# Fitting a nanobody to the helix and strand of CbiX

How do you grip a surface where charged side chains, nonpolar patches and exposed backbone lie side by side? Charges and backbone groups need partners if they give up their water, while nonpolar surfaces need a matching shape. That is the problem posed by our site on the cobalamin biosynthesis protein CbiX from Comamonas, where a helix runs beside a strand. Every structure and binding outcome here is predicted, and none is measured.

Here is the target: MPSPSSATGLILLSHGSKDPVWRRNAEHLLAQVQQAQPAAAVACAYLDWCEPPLGPAVAQLLQSHPQLTHITIWPLLFGVGKHASEDIPALVEELAPRYPQLQLRIAPAMGEDARVIQLLADMAGGYLQGKLQG

And here is the starting nanobody: QVQLQESGGGLVQAGGSLRLSCAASGNIFGAALVGWYRQAPGKERELVAGIRKSGTLKYADSVKGRFTISRDNAKNTVYLQMNSLKPEDTAVYYCAVMRRYTGGMLEIQFYWGQGTQVTVSS

Folding the sequences together gives this model.
Amino acid sequence: MPSPSSATGLILLSHGSKDPVWRRNAEHLLAQVQQAQPAAAVACAYLDWCEPPLGPAVAQLLQSHPQLTHITIWPLLFGVGKHASEDIPALVEELAPRYPQLQLRIAPAMGEDARVIQLLADMAGGYLQGKLQG
Amino acid sequence: QVQLQESGGGLVQAGGSLRLSCAASGNIFGAALVGWYRQAPGKERELVAGIRKSGTLKYADSVKGRFTISRDNAKNTVYLQMNSLKPEDTAVYYCAVMRRYTGGMLEIQFYWGQGTQVTVSS
């Protein structure tokens, strides 16, 4: 029984840091996605310093979910600088030839999503009021 | 849809030359990359030479100075001139077109030819 969601995997792509504690937010998001959708093909990957980089993350996801036909890469970036907007497509261009059966897609970065911006604006409104306490 | 047809492969002595051609059935000049990849047995497919939409040329370090990529827009054809061939250049060579599609997400789609064998004997 085919399902578009069961044929699509998701990579949560973060910047990474020499300090491994930086990946805790990405890991928390991963856990919440898995809790909400236990069969979901989802994994973390990092642009630098943290394991795994994008290539190994894609390989591992395909190993555990060989039925995937699509993987969406979601940059967990607030800002989209020229280097980041060029580097992620370049990494995917280098990776895609290894998996000719797979369609790789790059979602807009987190900070480009209107729903994310609205959430942050609501939070900012609360801080500006100074008394928004639970 | 893009269909790609390679030609020009074969057996050649080390030090020799070959010219590969790739004829395309669809418009390829809006593509983000048009070029050549190769795959030796047991190895991953690697970029050999490419022409970006900007006109910028890219070469693998192992072929710089020996290989030249070019295109003929009127014939919708891409060429790879391979000079000073070495046994290490032995591989199946694939013509490739990479397109970028935007519709909410950036989709990176490769179209491949069937491949042409290049064998360089010592």

Numbering runs sequentially along each chain, with no antibody scheme. The binder's CDR3 lies along the target strand, Q103 to I106, and reaches the helix, P89 to R98. Its CDR2 and framework also meet that helix. We build each variant on the running best and compare the two.

## Between strand and helix

We begin with M98I, M105F and I108L, all in CDR3. M98 rests on target E93, M105 on target T72, R105, I106 and A107, and I108 on target P89, V92 and E93. Predicted binding is reduced. I98 and F105 keep the old partners, but L108 loses target P89 and a backbone hydrogen bond to target Q103. Altered side-chain branching may spoil the fit against the helix.

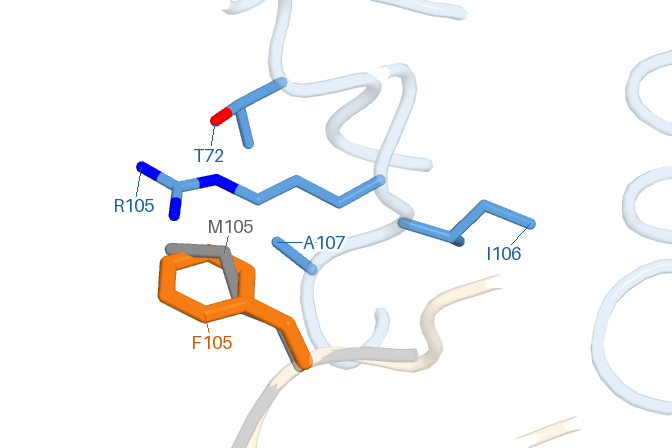
M105F beside target T72, R105, I106 and A107, with the old side chain gray, the new one orange and target residues blue. Throughout, dashed lines are the polar contacts of just the one model drawn; the description keeps to bonds found in a majority of the models.

Now take M105E and I108F, replacing the methionine on the strand and the isoleucine on the helix. The modelled interaction gets much weaker. E105 finds no lasting partner, F108 meets target P89 and I106, and the binder shifts, breaking the backbone hydrogen bond between its L106 and target I106. Added charge, added bulk or both could be responsible.

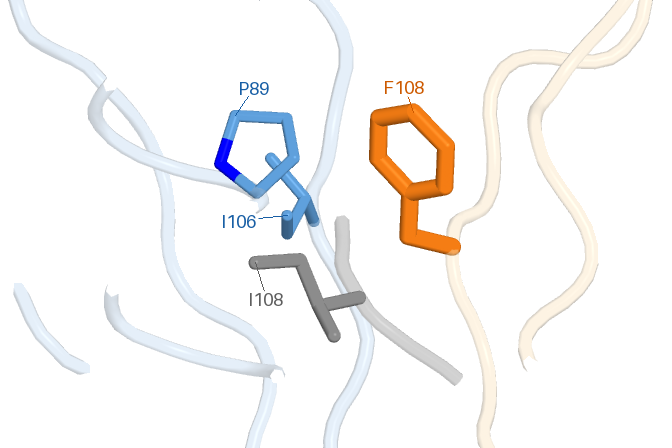
I108F near target P89 and I106, with the old binder laid onto the new pose.

M98K, M105V and I108K change the same strand contact and both residues that lean on target E93. This combination is computed to be strongly unfavorable, and the binder cannot be placed reliably. Lysine may seem a natural partner for glutamate, but burying its charge is probably costly.

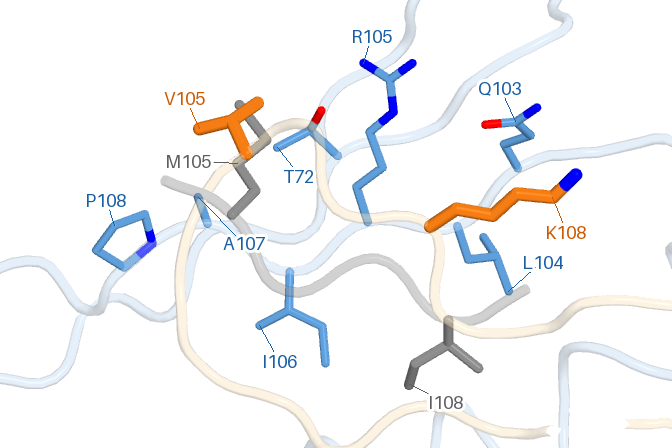
M105V and I108K with target T72 and Q103 through P108.

Next come M105F and Q109M. M105 covers the patch around target R105, while Q109, also in CDR3, only grazes target Q103. The pair is predicted to boost binding and becomes the running best. F105 keeps methionine's partners, and M109 settles against target Q103. Either the broad ring or the added packing could explain the gain.

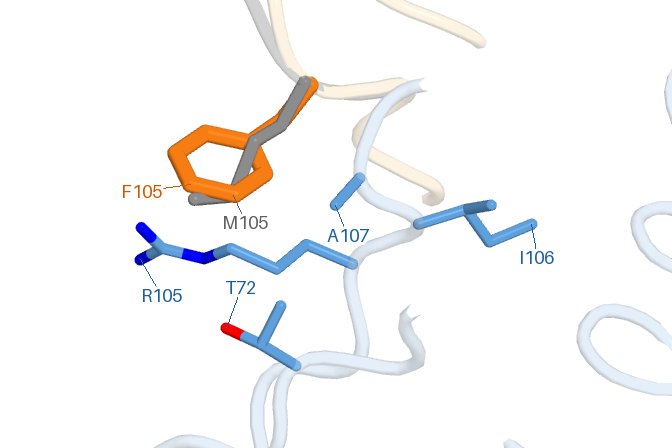
M105F against target T72, R105, I106 and A107.

## CDR3 around target E93 and R105

On this background we revisit M98I and I108L, where M98 touches target E93 and I108 spans target P89, V92 and E93. Predicted binding is sharply reduced. I98 still touches E93, but L108 loses P89. Binder M109 also leaves target Q103, and binder E107 loses a salt bridge to target R105. Small changes in shape seem to travel along the loop.

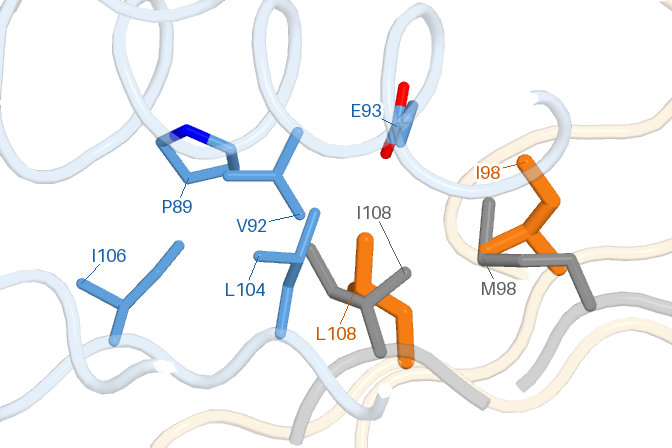
I108L and M98I with target P89, V92, E93, L104 and I106.

M98H and R100N both concern target E93, which M98 lies against and CDR3's R100 holds in a salt bridge. They are predicted to diminish binding greatly. H98 hydrogen-bonds to E93, but N100 has no regular partner. A hydrogen bond may be poor compensation for a charge pair.

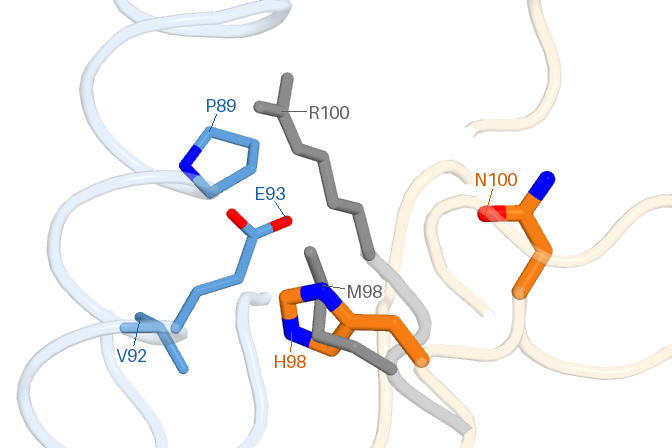
M98H and R100N near target P89, V92 and E93, with the old binder laid onto the new pose.

Further along CDR3, consider G104W and F105D. G104 brushes target P108, and F105 covers the patch around target R105. The modelled interaction gets far weaker. W104 adds little contact. D105 forms a salt bridge with R105 but abandons the rest of the patch, and binder E107 loses its own bridge. The binder apparently gives up packing just to swap one charge pair for another.

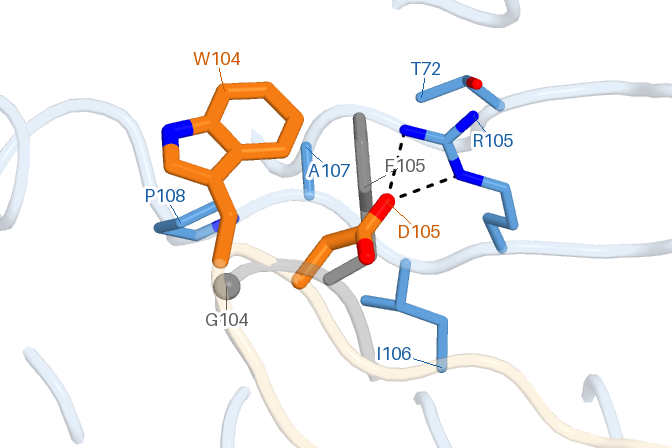
F105D and G104W beside target T72 and R105 through P108.

What about E107T and I108D? Binder E107 bonds to target Q103 and R105, while I108 sits on the helix. Predicted binding falls steeply. The binder moves, with T107 touching target I106 and D108 pairing with its backbone, and framework E44 loses its salt bridge to target R98. Aspartate probably suits neither the target's nonpolar V92 nor its acidic E93.

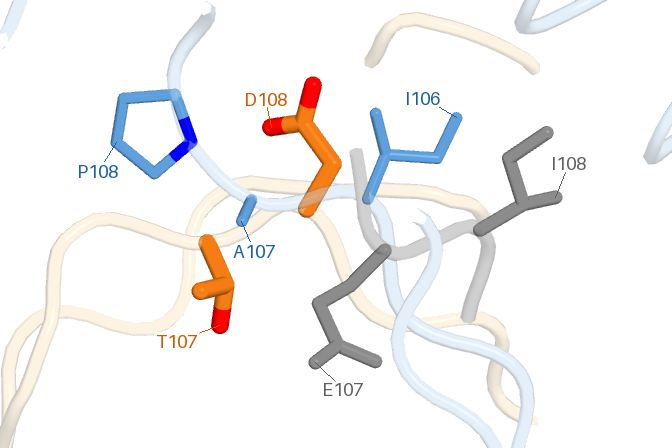
I108D and E107T near target I106, A107 and P108, with the old binder laid onto the new pose.

M98N and F105Y add polar groups to the side chains on target E93 and the R105 patch, respectively. Predicted binding is essentially unchanged, so the running best stands. N98 adds a hydrogen bond to E93 and Y105 keeps the ring's contacts, while binder E107 loses its salt bridge and binder I108 leaves target P89. Gains and losses may cancel.

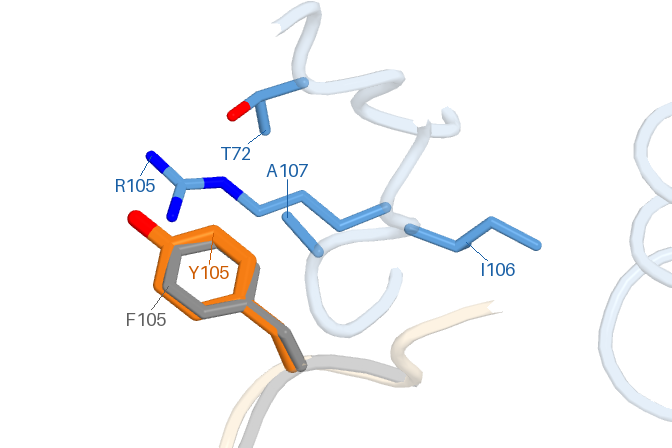
F105Y against target T72, R105, I106 and A107.

Now we pair M98H with L106F. M98 touches target E93, while L106 nestles against target P89 and I106 and pairs with the latter's backbone. The result is computed to be highly unfavorable, with no dependable binding geometry. The rings may crowd the interface, but we have no contacts to check that against.

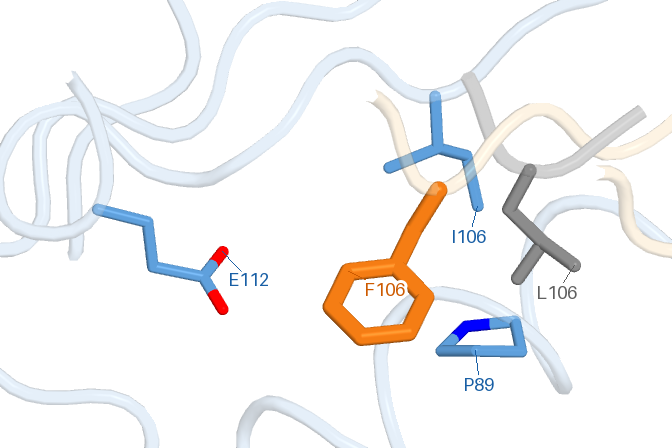
L106F with target P89, I106 and E112.

## The CDR2 and CDR3 sides of the helix

Consider R52F with I108L. In CDR2, R52 pairs with target E93 in the starting design but has no stable partner in the running best. I108 touches target P89, V92 and E93. The modelled interaction gets stronger, and we carry both mutations forward.

F52 lies on target E94 and P97, while L108 keeps V92 and E93 and makes a backbone hydrogen bond to target Q103. Framework Y37 gains a hydrogen bond to P97's backbone, though binder E44 leaves target R98. New packing around P97 plausibly helps. Since leucine is acceptable here, M98I becomes a suspect in the earlier losses, though it is never tested alone.

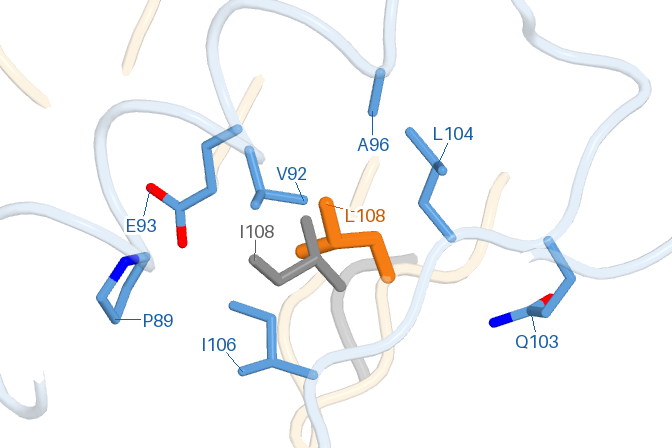
I108L among target P89, V92, E93, A96, Q103, L104 and I106.

F105Q and L108Q put amides where F105 meets target T72, R105 and A107, and L108 meets target V92 and E93. Predicted binding is greatly reduced, and no trustworthy arrangement emerges. Glutamine presumably gives up water here without finding good hydrogen bonds in return.

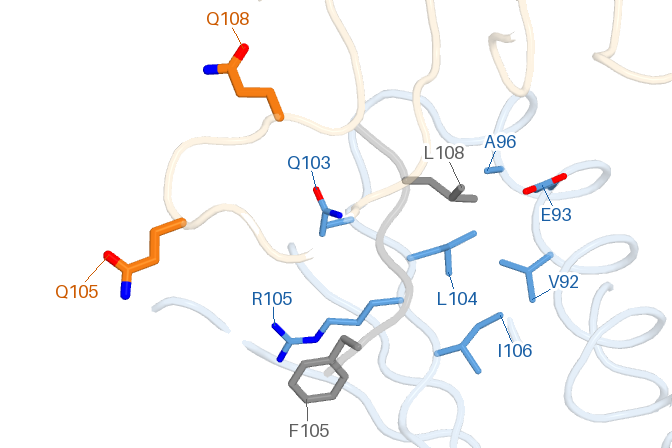
L108Q and F105Q near target V92, E93 and R105, with the variant laid onto the earlier design's pose.

With F52L and F105S, we replace the ring on target E94 and P97 and the ring on the R105 patch. These mutations are predicted to diminish binding substantially. L52 only skims the helix, and S105 scarcely reaches target I106 and A107. The smaller side chains seem unable to cover those surfaces.

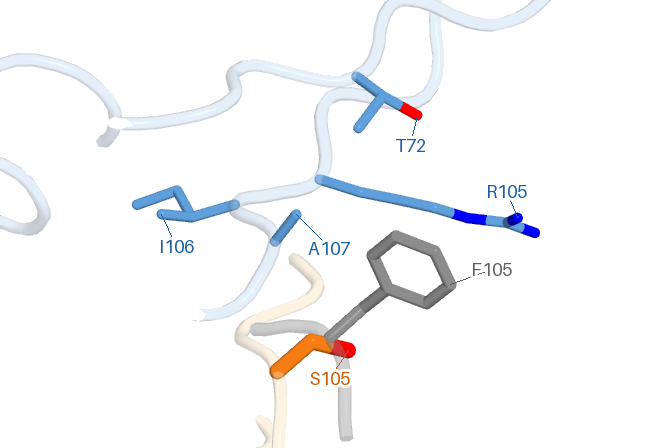
F105S beside target T72, R105, I106 and A107.

## The flanks, from target E94 to P108

Next we combine T56R, G104E and L106I. T56 in CDR2 has no consistent contact, G104 grazes target I106 and P108, and L106 rests on target P89 and I106. Predicted binding is improved, giving a new running best. Binder R56 and nearby K58 both form salt bridges with target E94, and E104 lies against P108. The binder's I106 preserves leucine's packing and backbone bond. Charge pairing is an attractive explanation, but we cannot separate the mutations.

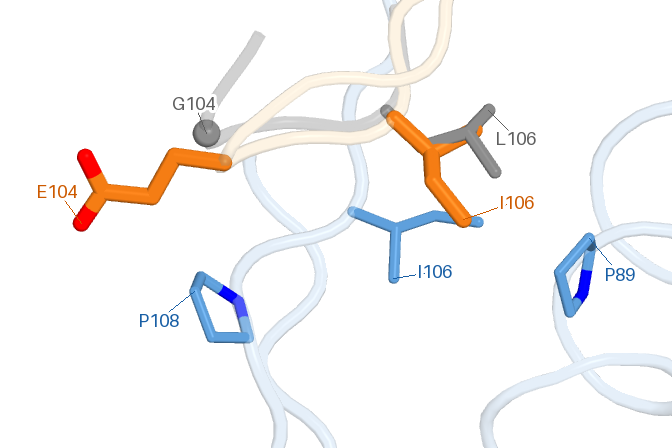
L106I and G104E with target P89, I106 and P108.

T102S, E104T and F110W all fall in CDR3. T102 has no settled partner, E104 touches target P108, and F110 touches target A96 and P100. Modelled binding stays about level, and we keep none of them. S102 remains free, T104 still meets P108, and W110 adds target P97 as binder M98 loses it. Binder K58's bridge also goes, so this may be an even exchange.

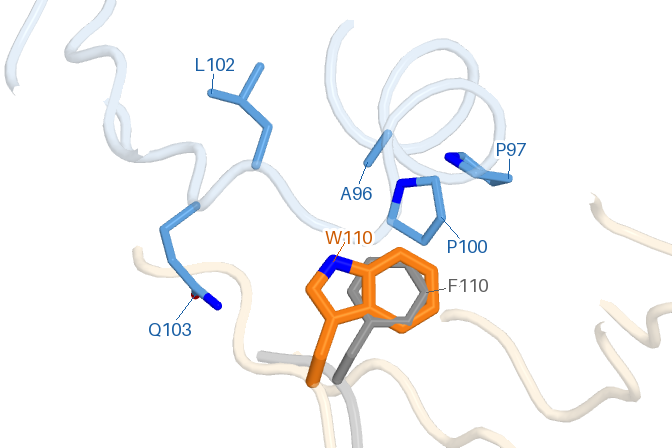
F110W near target A96, P97, P100, L102 and Q103.

Now try K58T and F105Y. K58 in CDR2 pairs with target E94, and F105 spans target R105 through P108. Predicted binding is much the same, leaving the running best in place. T58 loses the bridge, and Y105 keeps the patch except for P108. The lysine may be dispensable because binder R56 already serves E94.

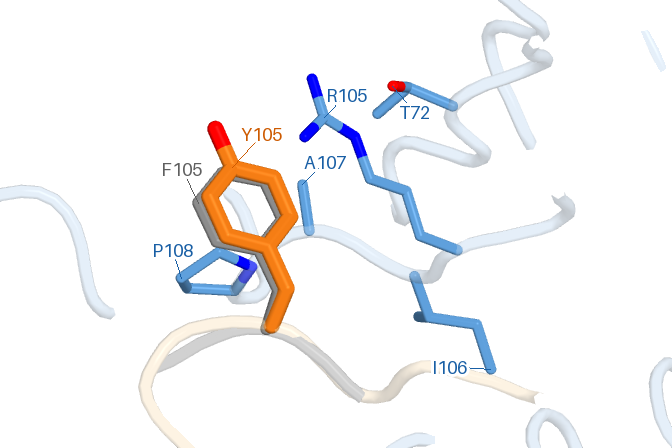
F105Y beside target T72 and R105 through P108.

F105W and L108N alter that same ring and the leucine that touches target V92 and E93 while pairing with target L104's backbone. The modelled interaction becomes much weaker. W105 touches target P2 and R105, N108 merely brushes target Q103, and binder R100 and I106 both leave target P89. Losing the nonpolar anchor probably unsettles the loop, although tryptophan's size may contribute.

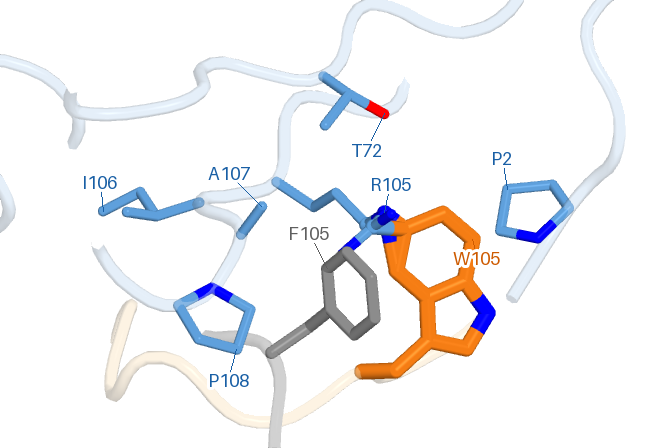
F105W with target P2, T72 and R105 through P108.

## The whole interface

The best design overall carries R52F, T56R, G104E, M105F, L106I, I108L and Q109M. Its predicted binding is far better than the starting nanobody's, and its interface is modelled with confidence.

Here is its sequence: QVQLQESGGGLVQAGGSLRLSCAASGNIFGAALVGWYRQAPGKERELVAGIFKSGRLKYADSVKGRFTISRDNAKNTVYLQMNSLKPEDTAVYYCAVMRRYTGEFIELMFYWGQGTQVTVSS

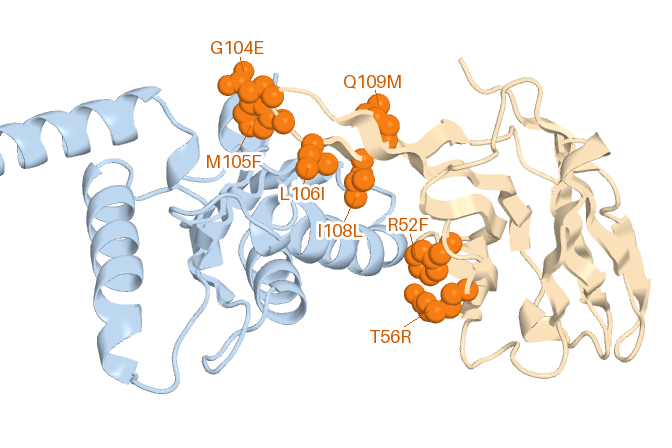
The final complex, with the target pale blue, the binder pale orange and side chains that differ from the start as orange spheres.

So what does this target want? Mutations always arrive in groups here, so preferences at single positions are inferences. The predictions favor a CDR3 whose backbone pairs with target L104 and I106, with leucine or isoleucine at binder positions 106 and 108 facing the helix. They favor phenylalanine or tyrosine at binder 105, and keeping binder E107 beside target Q103 and R105.

Along the helix, they favor arginines at binder 100 and 56 for target E93 and E94, and aromatic rings at binder 37, 52, 110 and 112 around target P97 and P100. Methionine suits binder 98, with asparagine apparently tolerated, while binder 58, 102 and 104 allow some variation.

The predictions argue against charged or small polar side chains at binder 105, charged, polar or aromatic ones at 108, and phenylalanine at 106. They also discourage isoleucine, histidine or lysine at binder 98, and giving up the binder's R100.